# Reshaping a nanobody against an Alkalispirochaeta protein

The target was the inner membrane component of T3SS domain-containing protein from Alkalispirochaeta.

Target sequence, possibly a single domain: MDPSWKVCPVCIAPVVGWLVWQKNGIPRQVFTLHEGRSVIGCGADCEVRLRGEGVARQHAQIVFSGSTARITKLSESAALTVNFEETASAPLIDGDLLKIGEEDFKFKCL

Starting nanobody, numbered sequentially rather than by an antibody scheme: QVQLVETGGGLVQPGGSLRLSCTASGFTFSRRVLTWYRQAPGKQRELVAVIFLKDSDPNYTDSVRGRFTISRDNTKNMVYLQMNSLKPEDTAVYYCNVDNDSSWGQGTQVTVSS

Backbone model:
Amino acid sequence: MDPSWKVCPVCIAPVVGWLVWQKNGIPRQVFTLHEGRSVIGCGADCEVRLRGEGVARQHAQIVFSGSTARITKLSESAALTVNFEETASAPLIDGDLLKIGEEDFKFKCL
Amino acid sequence: QVQLVETGGGLVQPGGSLRLSCTASGFTFSRRVLTWYRQAPGKQRELVAVIFLKDSDPNYTDSVRGRFTISRDNTKNMVYLQMNSLKPEDTAVYYCNVDNDSSWGQGTQVTVSS
């Protein structure tokens, strides 16, 4: 564990990944992703809270399981593209490009 | 409690250089994404540079690409921003951050004026 962080292990999952929000290839913001499930959407309960056009309340989730990560959309009408291909679900590797609704991201992980 | 300390700011003429440094107490940088942000008067804080542990090609906002270099030294628990060819529009308070956490240091003032 990482006691230097003063983080309660039973209360907060470790940070294991990031989404880099981009506009025209320019990084604008970094969102953290934690071990387990991170929900992406415009809802107030989402861990990655987006405000762009075409973002559902619970749009997609990223699940880290061991050393692997997978993104899956949570609504059939939600638009999701991984590396320029529309999909309902895909594995993610470091550097993958995502479009979630109309917003562009780069996925990064440990 | 994360405590971030930025240093290295100052007054410099256009075309000059500065090197900013940042360290943290209460945790280590070794597995974290490190960022520099800046905030000019009357403007929102903007991302300037980001560096990841696995990424040998850090990412920058367009206005600083080619002039600024972010780097990290995990053994010293430091992140740096080398700023070359400074312009008046680079005038701002510069902040480092870890994992885009809500905790911010005091920042370091960079002023570029003739």
């Amino acid at each position: 564990m990482d006691p230097s962080w003063k983080v309660c292990p039973v209360c907060i999952a470790p940070v294991v990944g990031w989404l880099v929000w981009q506009k025209n290839g320019i990084p604008r913001q970094v969102f953290t992703l934690h071990e387990g499930r991170s929900v992406i959407g415009c809802g107030a309960d989402c861990e990655v809270r987006l405000r762009g056009e075409g973002v559902a309340r619970q749009h997609a989730q990223i699940v880290f399981s061991g050393s692997t990560a997978r993104i899956t959309k949570l609504s059939e009408s939600a638009a999701l593209t991984v590396n320029f291909e529309e999909t309902a679900s895909a594995p993610l590797i470091d550097g993958d490009l995502l479009k979630i609704g109309e917003e562009d991201f780069k996925f990064k992980c440990l | 409690q994360v405590q971030l300390v930025e240093t290295g700011g100052g007054l410099v003429q256009p075309g000059g250089s500065l090197r900013l440094s940042c360290t943290a107490s209460g945790f280590t940088f070794s597995r974290r994404v490190l960022t520099w942000y800046r905030q000019a008067p009357g403007k929102q804080r903007e991302l300037v540079a980001v560096i990841f542990l696995k990424d040998s090609d850090p990412n920058y906002t367009d206005s600083v690409r080619g002039r600024f270099t972010i780097s990290r030294d995990n053994t010293k628990n430091m992140v740096y921003l080398q700023m070359n060819s400074l312009k008046p529009e680079d005038t701002a308070v510069y902040y480092c951050n870890v994992d885009n956490d809500s905790s911010w240091g005091q920042g370091t003032q960079v002023t570029v004026s003739s």

All structures and binding effects described here were computed, and none has been tested experimentally.

1. The first mutant combined R32V in CDR1 with K54L in CDR2, and predicted binding was far weaker. R32 had only grazed the target's V15 and W18, while K54 had rested against its C109 and L110 and hydrogen-bonded to the L110 backbone. The mutant could not be placed reliably, and neither change could be blamed alone. The starting design remained the incumbent.

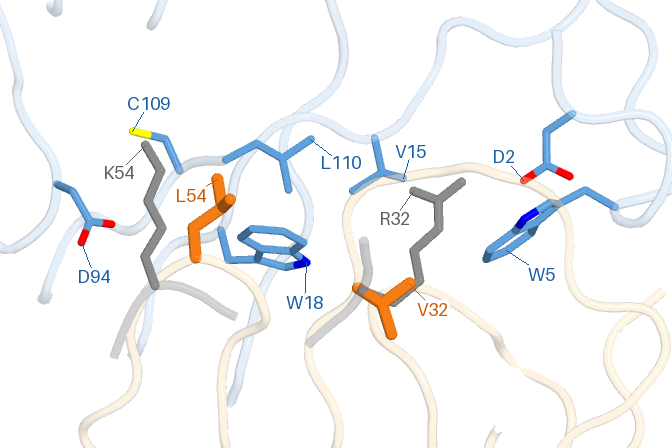
R32V and K54L overlaid on the earlier pose near target V15, W18, C109 and L110, with old side chains gray, new ones orange and target residues blue. The close-ups each come from a single predicted structure, whose polar contacts are dashed; a bond that most other predictions lack is treated as absent in the text.

2. N59R, in CDR2, weakened predicted binding and was dropped. The asparagine had lain against target P27, whereas arginine left the binding arrangement uncertain. A long, positive side chain may be unwelcome so near target K106.

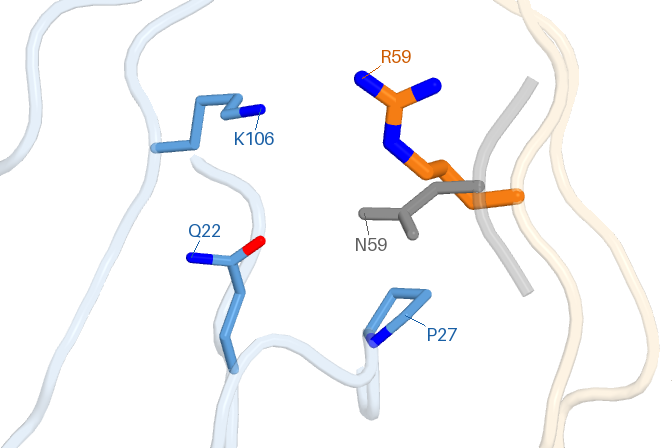
N59R beside target Q22, P27 and K106.

3. Pairing N59D with N100S in CDR3 made predicted binding far stronger, and this mutant became the incumbent. D59 still lay against target P27, and S100 kept the hydrogen bond to target V30's backbone while giving up packing there. Binder V50 now reached P27, and L53 replaced F52 against target W18. Negative charge near target K106 plausibly helped, though the two changes were not separated.

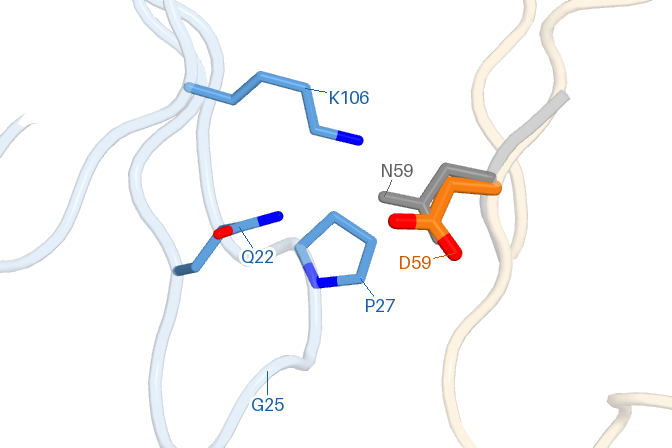
N59D among target Q22, G25, P27 and K106.

4. With F52Y in CDR2 and S100W, predicted binding was much weaker, so the incumbent stayed. F52 had pressed against target V20 and K108, and S100 had bonded to the target backbone at V30. No dependable complex emerged. The added hydroxyl, the bulky tryptophan or both may have been hard to accommodate.

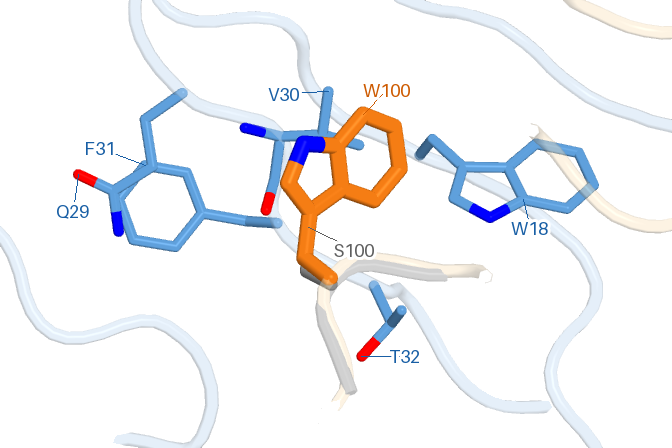
S100W overlaid on the earlier pose near target W18, Q29, V30, F31 and T32.

5. T35N, in CDR1, gave weaker predicted binding and was not kept. Both side chains only brushed target V30, but binder V50 lost touch with target P27, and S100 lost its backbone hydrogen bond to V30. The branched threonine may have helped position these other residues.

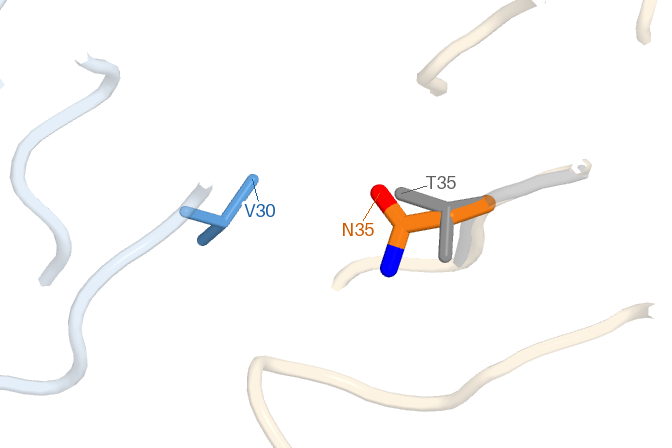
T35N next to target V30.

6. Predicted binding grew stronger with R32K, which joined the incumbent. Arginine had skimmed target V15 and W18, while lysine made no lasting contact, and binder L53 lost its packing against target L110. These contacts did not explain the gain.

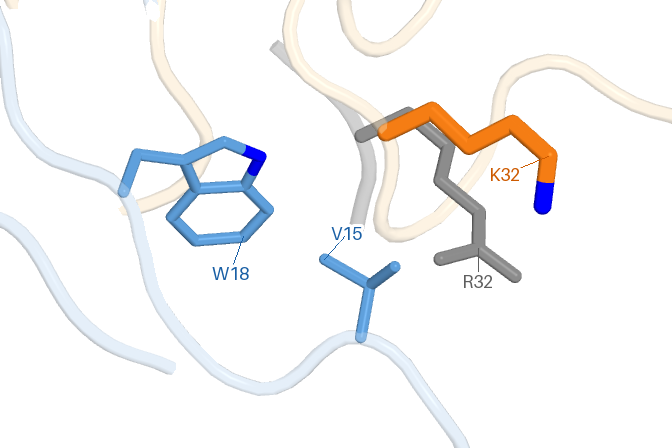
R32K near target V15 and W18.

7. F52Q left predicted binding far weaker and was discarded. The phenyl ring had covered target V20 and K108, and with glutamine the nanobody found no convincing placement. This lone change suggested that the valine and the lysine's hydrocarbon stem needed a nonpolar partner.

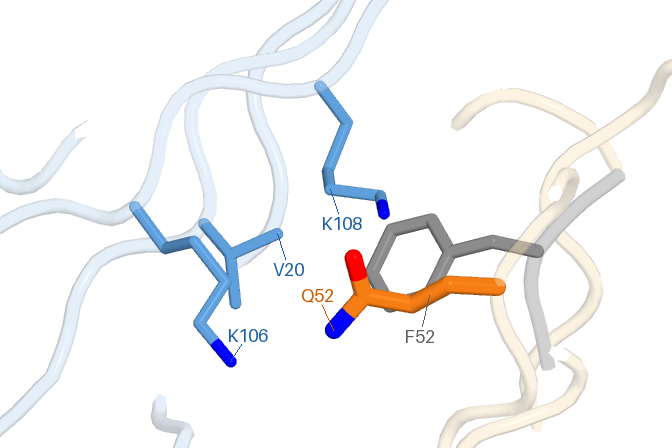
F52Q with target V20, K106 and K108.

8. V33A in CDR1 and L53P in CDR2 together strengthened predicted binding, and both were carried forward. The smaller A33 still met target W18, while P53 kept leucine's contact with W18 and added target L110. Binder F52 also gained W18 and V30 on the target. Less bulk and a stiffer loop may have let the surfaces nest more closely, although each change's share was unknown.

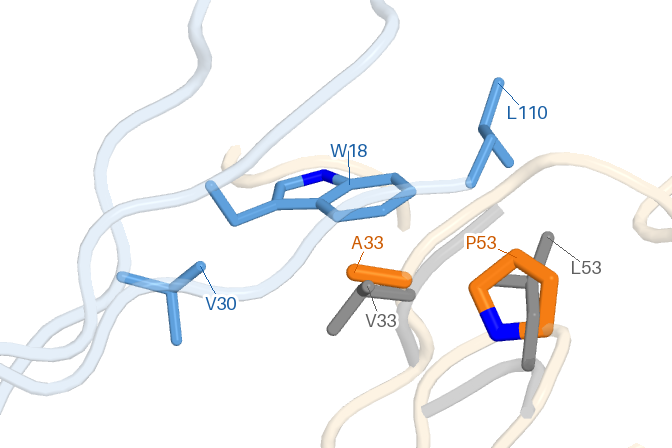
V33A and L53P with target W18, V30 and L110.

9. The mutant carrying K32V and D59R had much weaker predicted binding and was set aside. Binder position 32 barely reached target W18 either way. In the incumbent, D59 by now formed a salt bridge with target K106, and arginine put a like charge there instead. Despite new hydrogen bonds to target Q22 and the G25 backbone, the nanobody shifted, losing the contact of F52 with target V30 and the hydrogen bond from D99 to W18. Charge repulsion was a likely contributor.

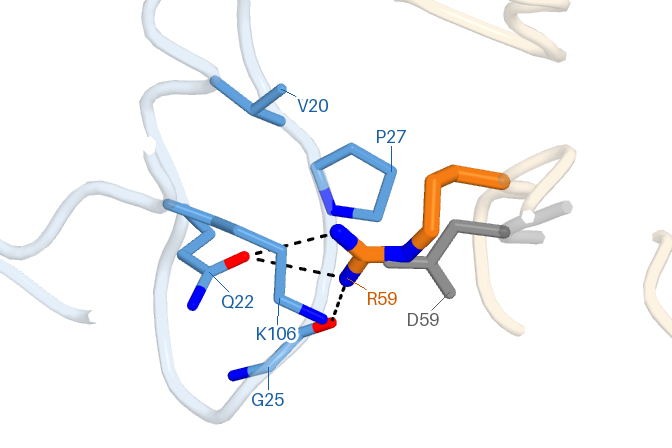
D59R among target V20, Q22, G25, P27 and K106.

10. R31F, in CDR1, left predicted binding essentially unchanged, and the incumbent kept arginine. Both side chains leaned on target L110, suggesting that arginine's hydrocarbon portion served as well as a ring.

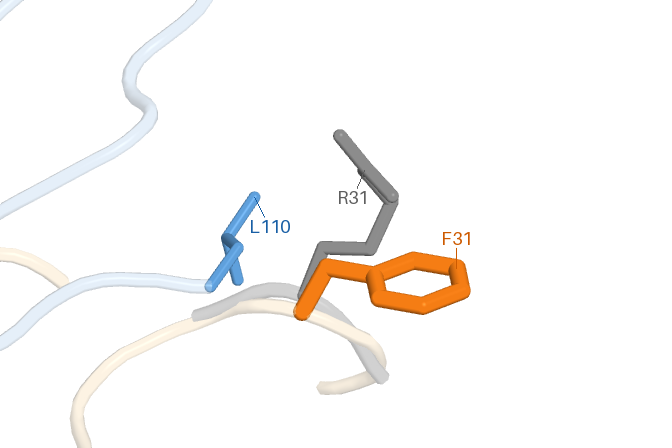
R31F beside target L110.

11. Predicted binding weakened sharply with F52I and D59N, and neither was retained. Isoleucine held on to target W18 and K108 but missed V20 and V30. N59 stayed against target P27 without the K106 salt bridge, and binder R31 slipped off target L110. Reduced nonpolar coverage and the lost charge could each have mattered.

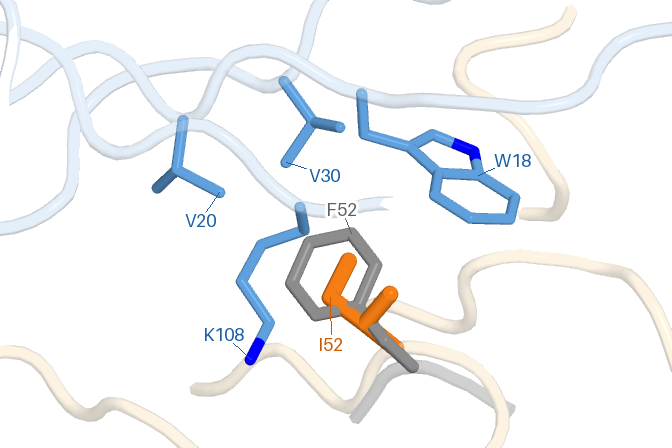
F52I with target W18, V20, V30 and K108.

12. R31H with D59Y gave weaker predicted binding, leaving the incumbent in place. Histidine only grazed target W18 and L110, where arginine had rested on L110. Tyrosine lay against target K106 and K108 but gave up P27 and the salt bridge. Packing against the lysines apparently did not make up for the combined losses.

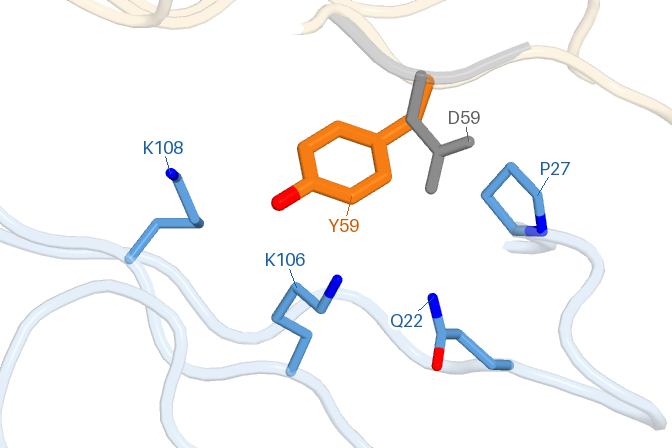
D59Y near target Q22, P27, K106 and K108.

13. After D99N, in CDR3, predicted binding was about the same, and the change was not adopted. Like aspartate, asparagine hydrogen-bonded to target W18 and sat against target T32. Shape and hydrogen bonding seemed to matter more here than charge.

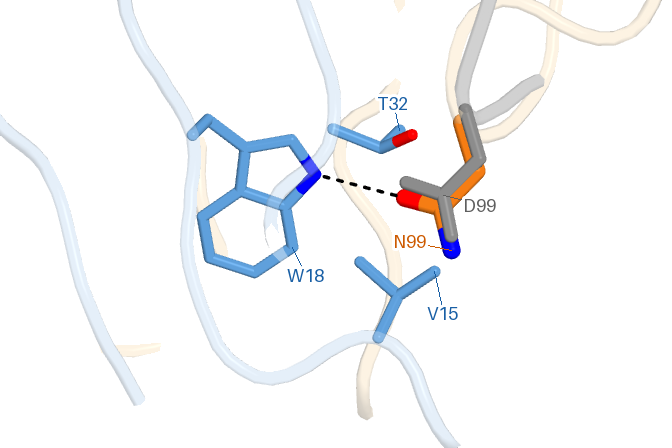
D99N with target V15, W18 and T32.

14. D55Y, in CDR2, made little difference to predicted binding, so D55 stayed. Its salt bridge with target K108 disappeared in the mutant, and tyrosine found no stable contact in exchange. That bridge appeared dispensable, perhaps because water competes well for such charged groups.

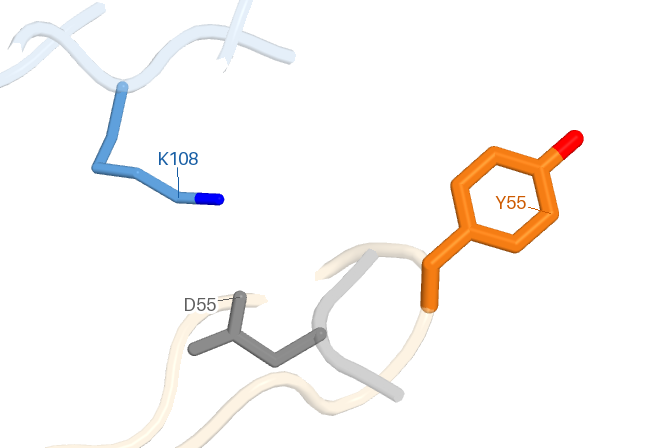
D55Y beside target K108.

15. Combining F52N with D55F produced far weaker predicted binding, and the incumbent stood. F52 had spanned target W18, V20, V30 and K108, and D55 had paired with K108. The mutant's position on the target was unresolved. Since position 55 had tolerated an aromatic residue, losing the ring at 52 was the likelier cause.

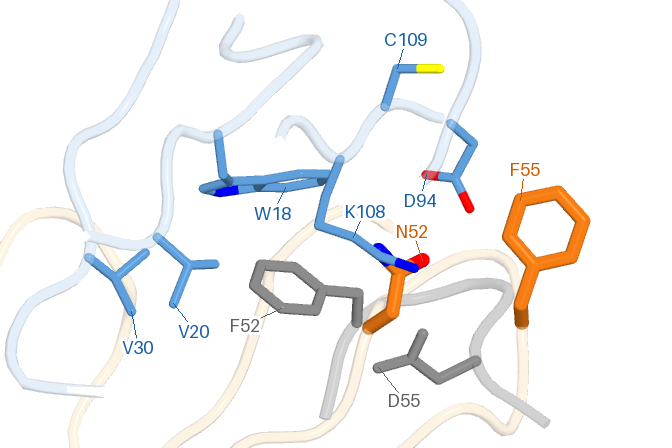
F52N and D55F overlaid on the earlier pose near target W18, V20, V30 and K108.

16. F52D and K54M greatly weakened predicted binding and were rejected. A charged group replaced the ring on the target's nonpolar patch, and methionine replaced a lysine that had packed against target L110 and bonded to its backbone. No trustworthy pose remained. Burying aspartate would probably be costly, but K54M may also have contributed.

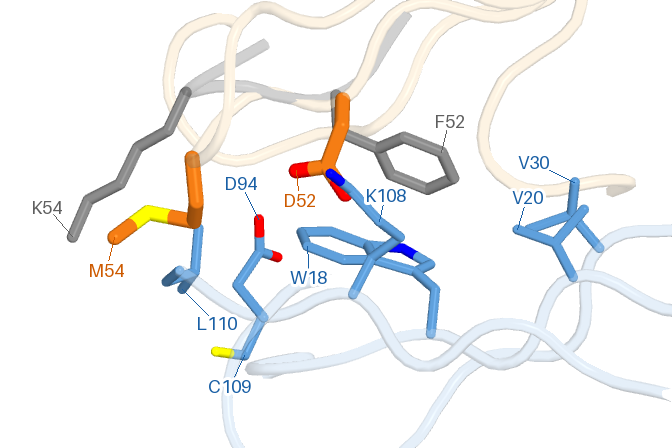
F52D and K54M overlaid on the earlier pose near target W18, V20, V30, K108 and L110.

The best design overall was mutant 8, carrying R32K, V33A, L53P, N59D and N100S. Its interface was modeled with confidence, and its predicted binding was far stronger than that of the starting nanobody.

Final sequence: QVQLVETGGGLVQPGGSLRLSCTASGFTFSRKALTWYRQAPGKQRELVAVIFPKDSDPDYTDSVRGRFTISRDNTKNMVYLQMNSLKPEDTAVYYCNVDSDSSWGQGTQVTVSS

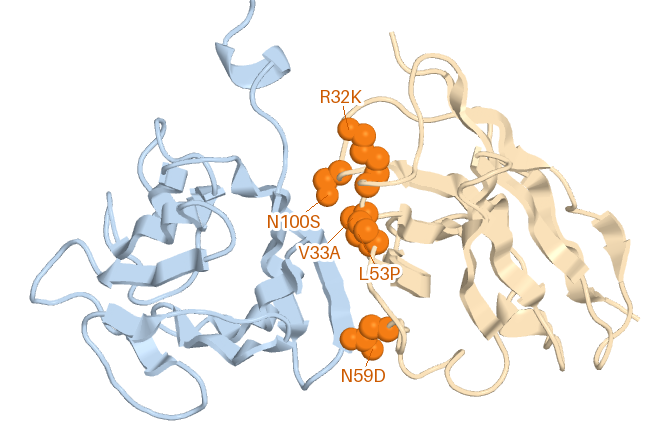
The final complex, with the target pale blue, the nanobody pale orange and side chains that differ from the start as orange spheres.

Above all, the predictions favored phenylalanine at binder position 52, lying across W18, V20, V30 and K108 on the target's strands. Every mutant that replaced it fared far worse, although only glutamine was tried alone. They also favored aspartate at 59, against target P27 and opposite K106, and the compact pair A33 and P53 around target W18. Binder T35 and K32 were preferred to asparagine and arginine respectively, despite little direct contact.

Around that core, the favored nanobody held target L110 with K54, bonded to the V30 backbone through a small polar S100, and met target I26, P27 and R28 with framework residues L47 and D62. There was latitude at binder position 31 for arginine or phenylalanine, at 55 for aspartate or tyrosine, and at 99 for aspartate or asparagine. The predictions argued most clearly against smaller or more polar side chains at 52, and against a positive charge at 59 facing the target's K106.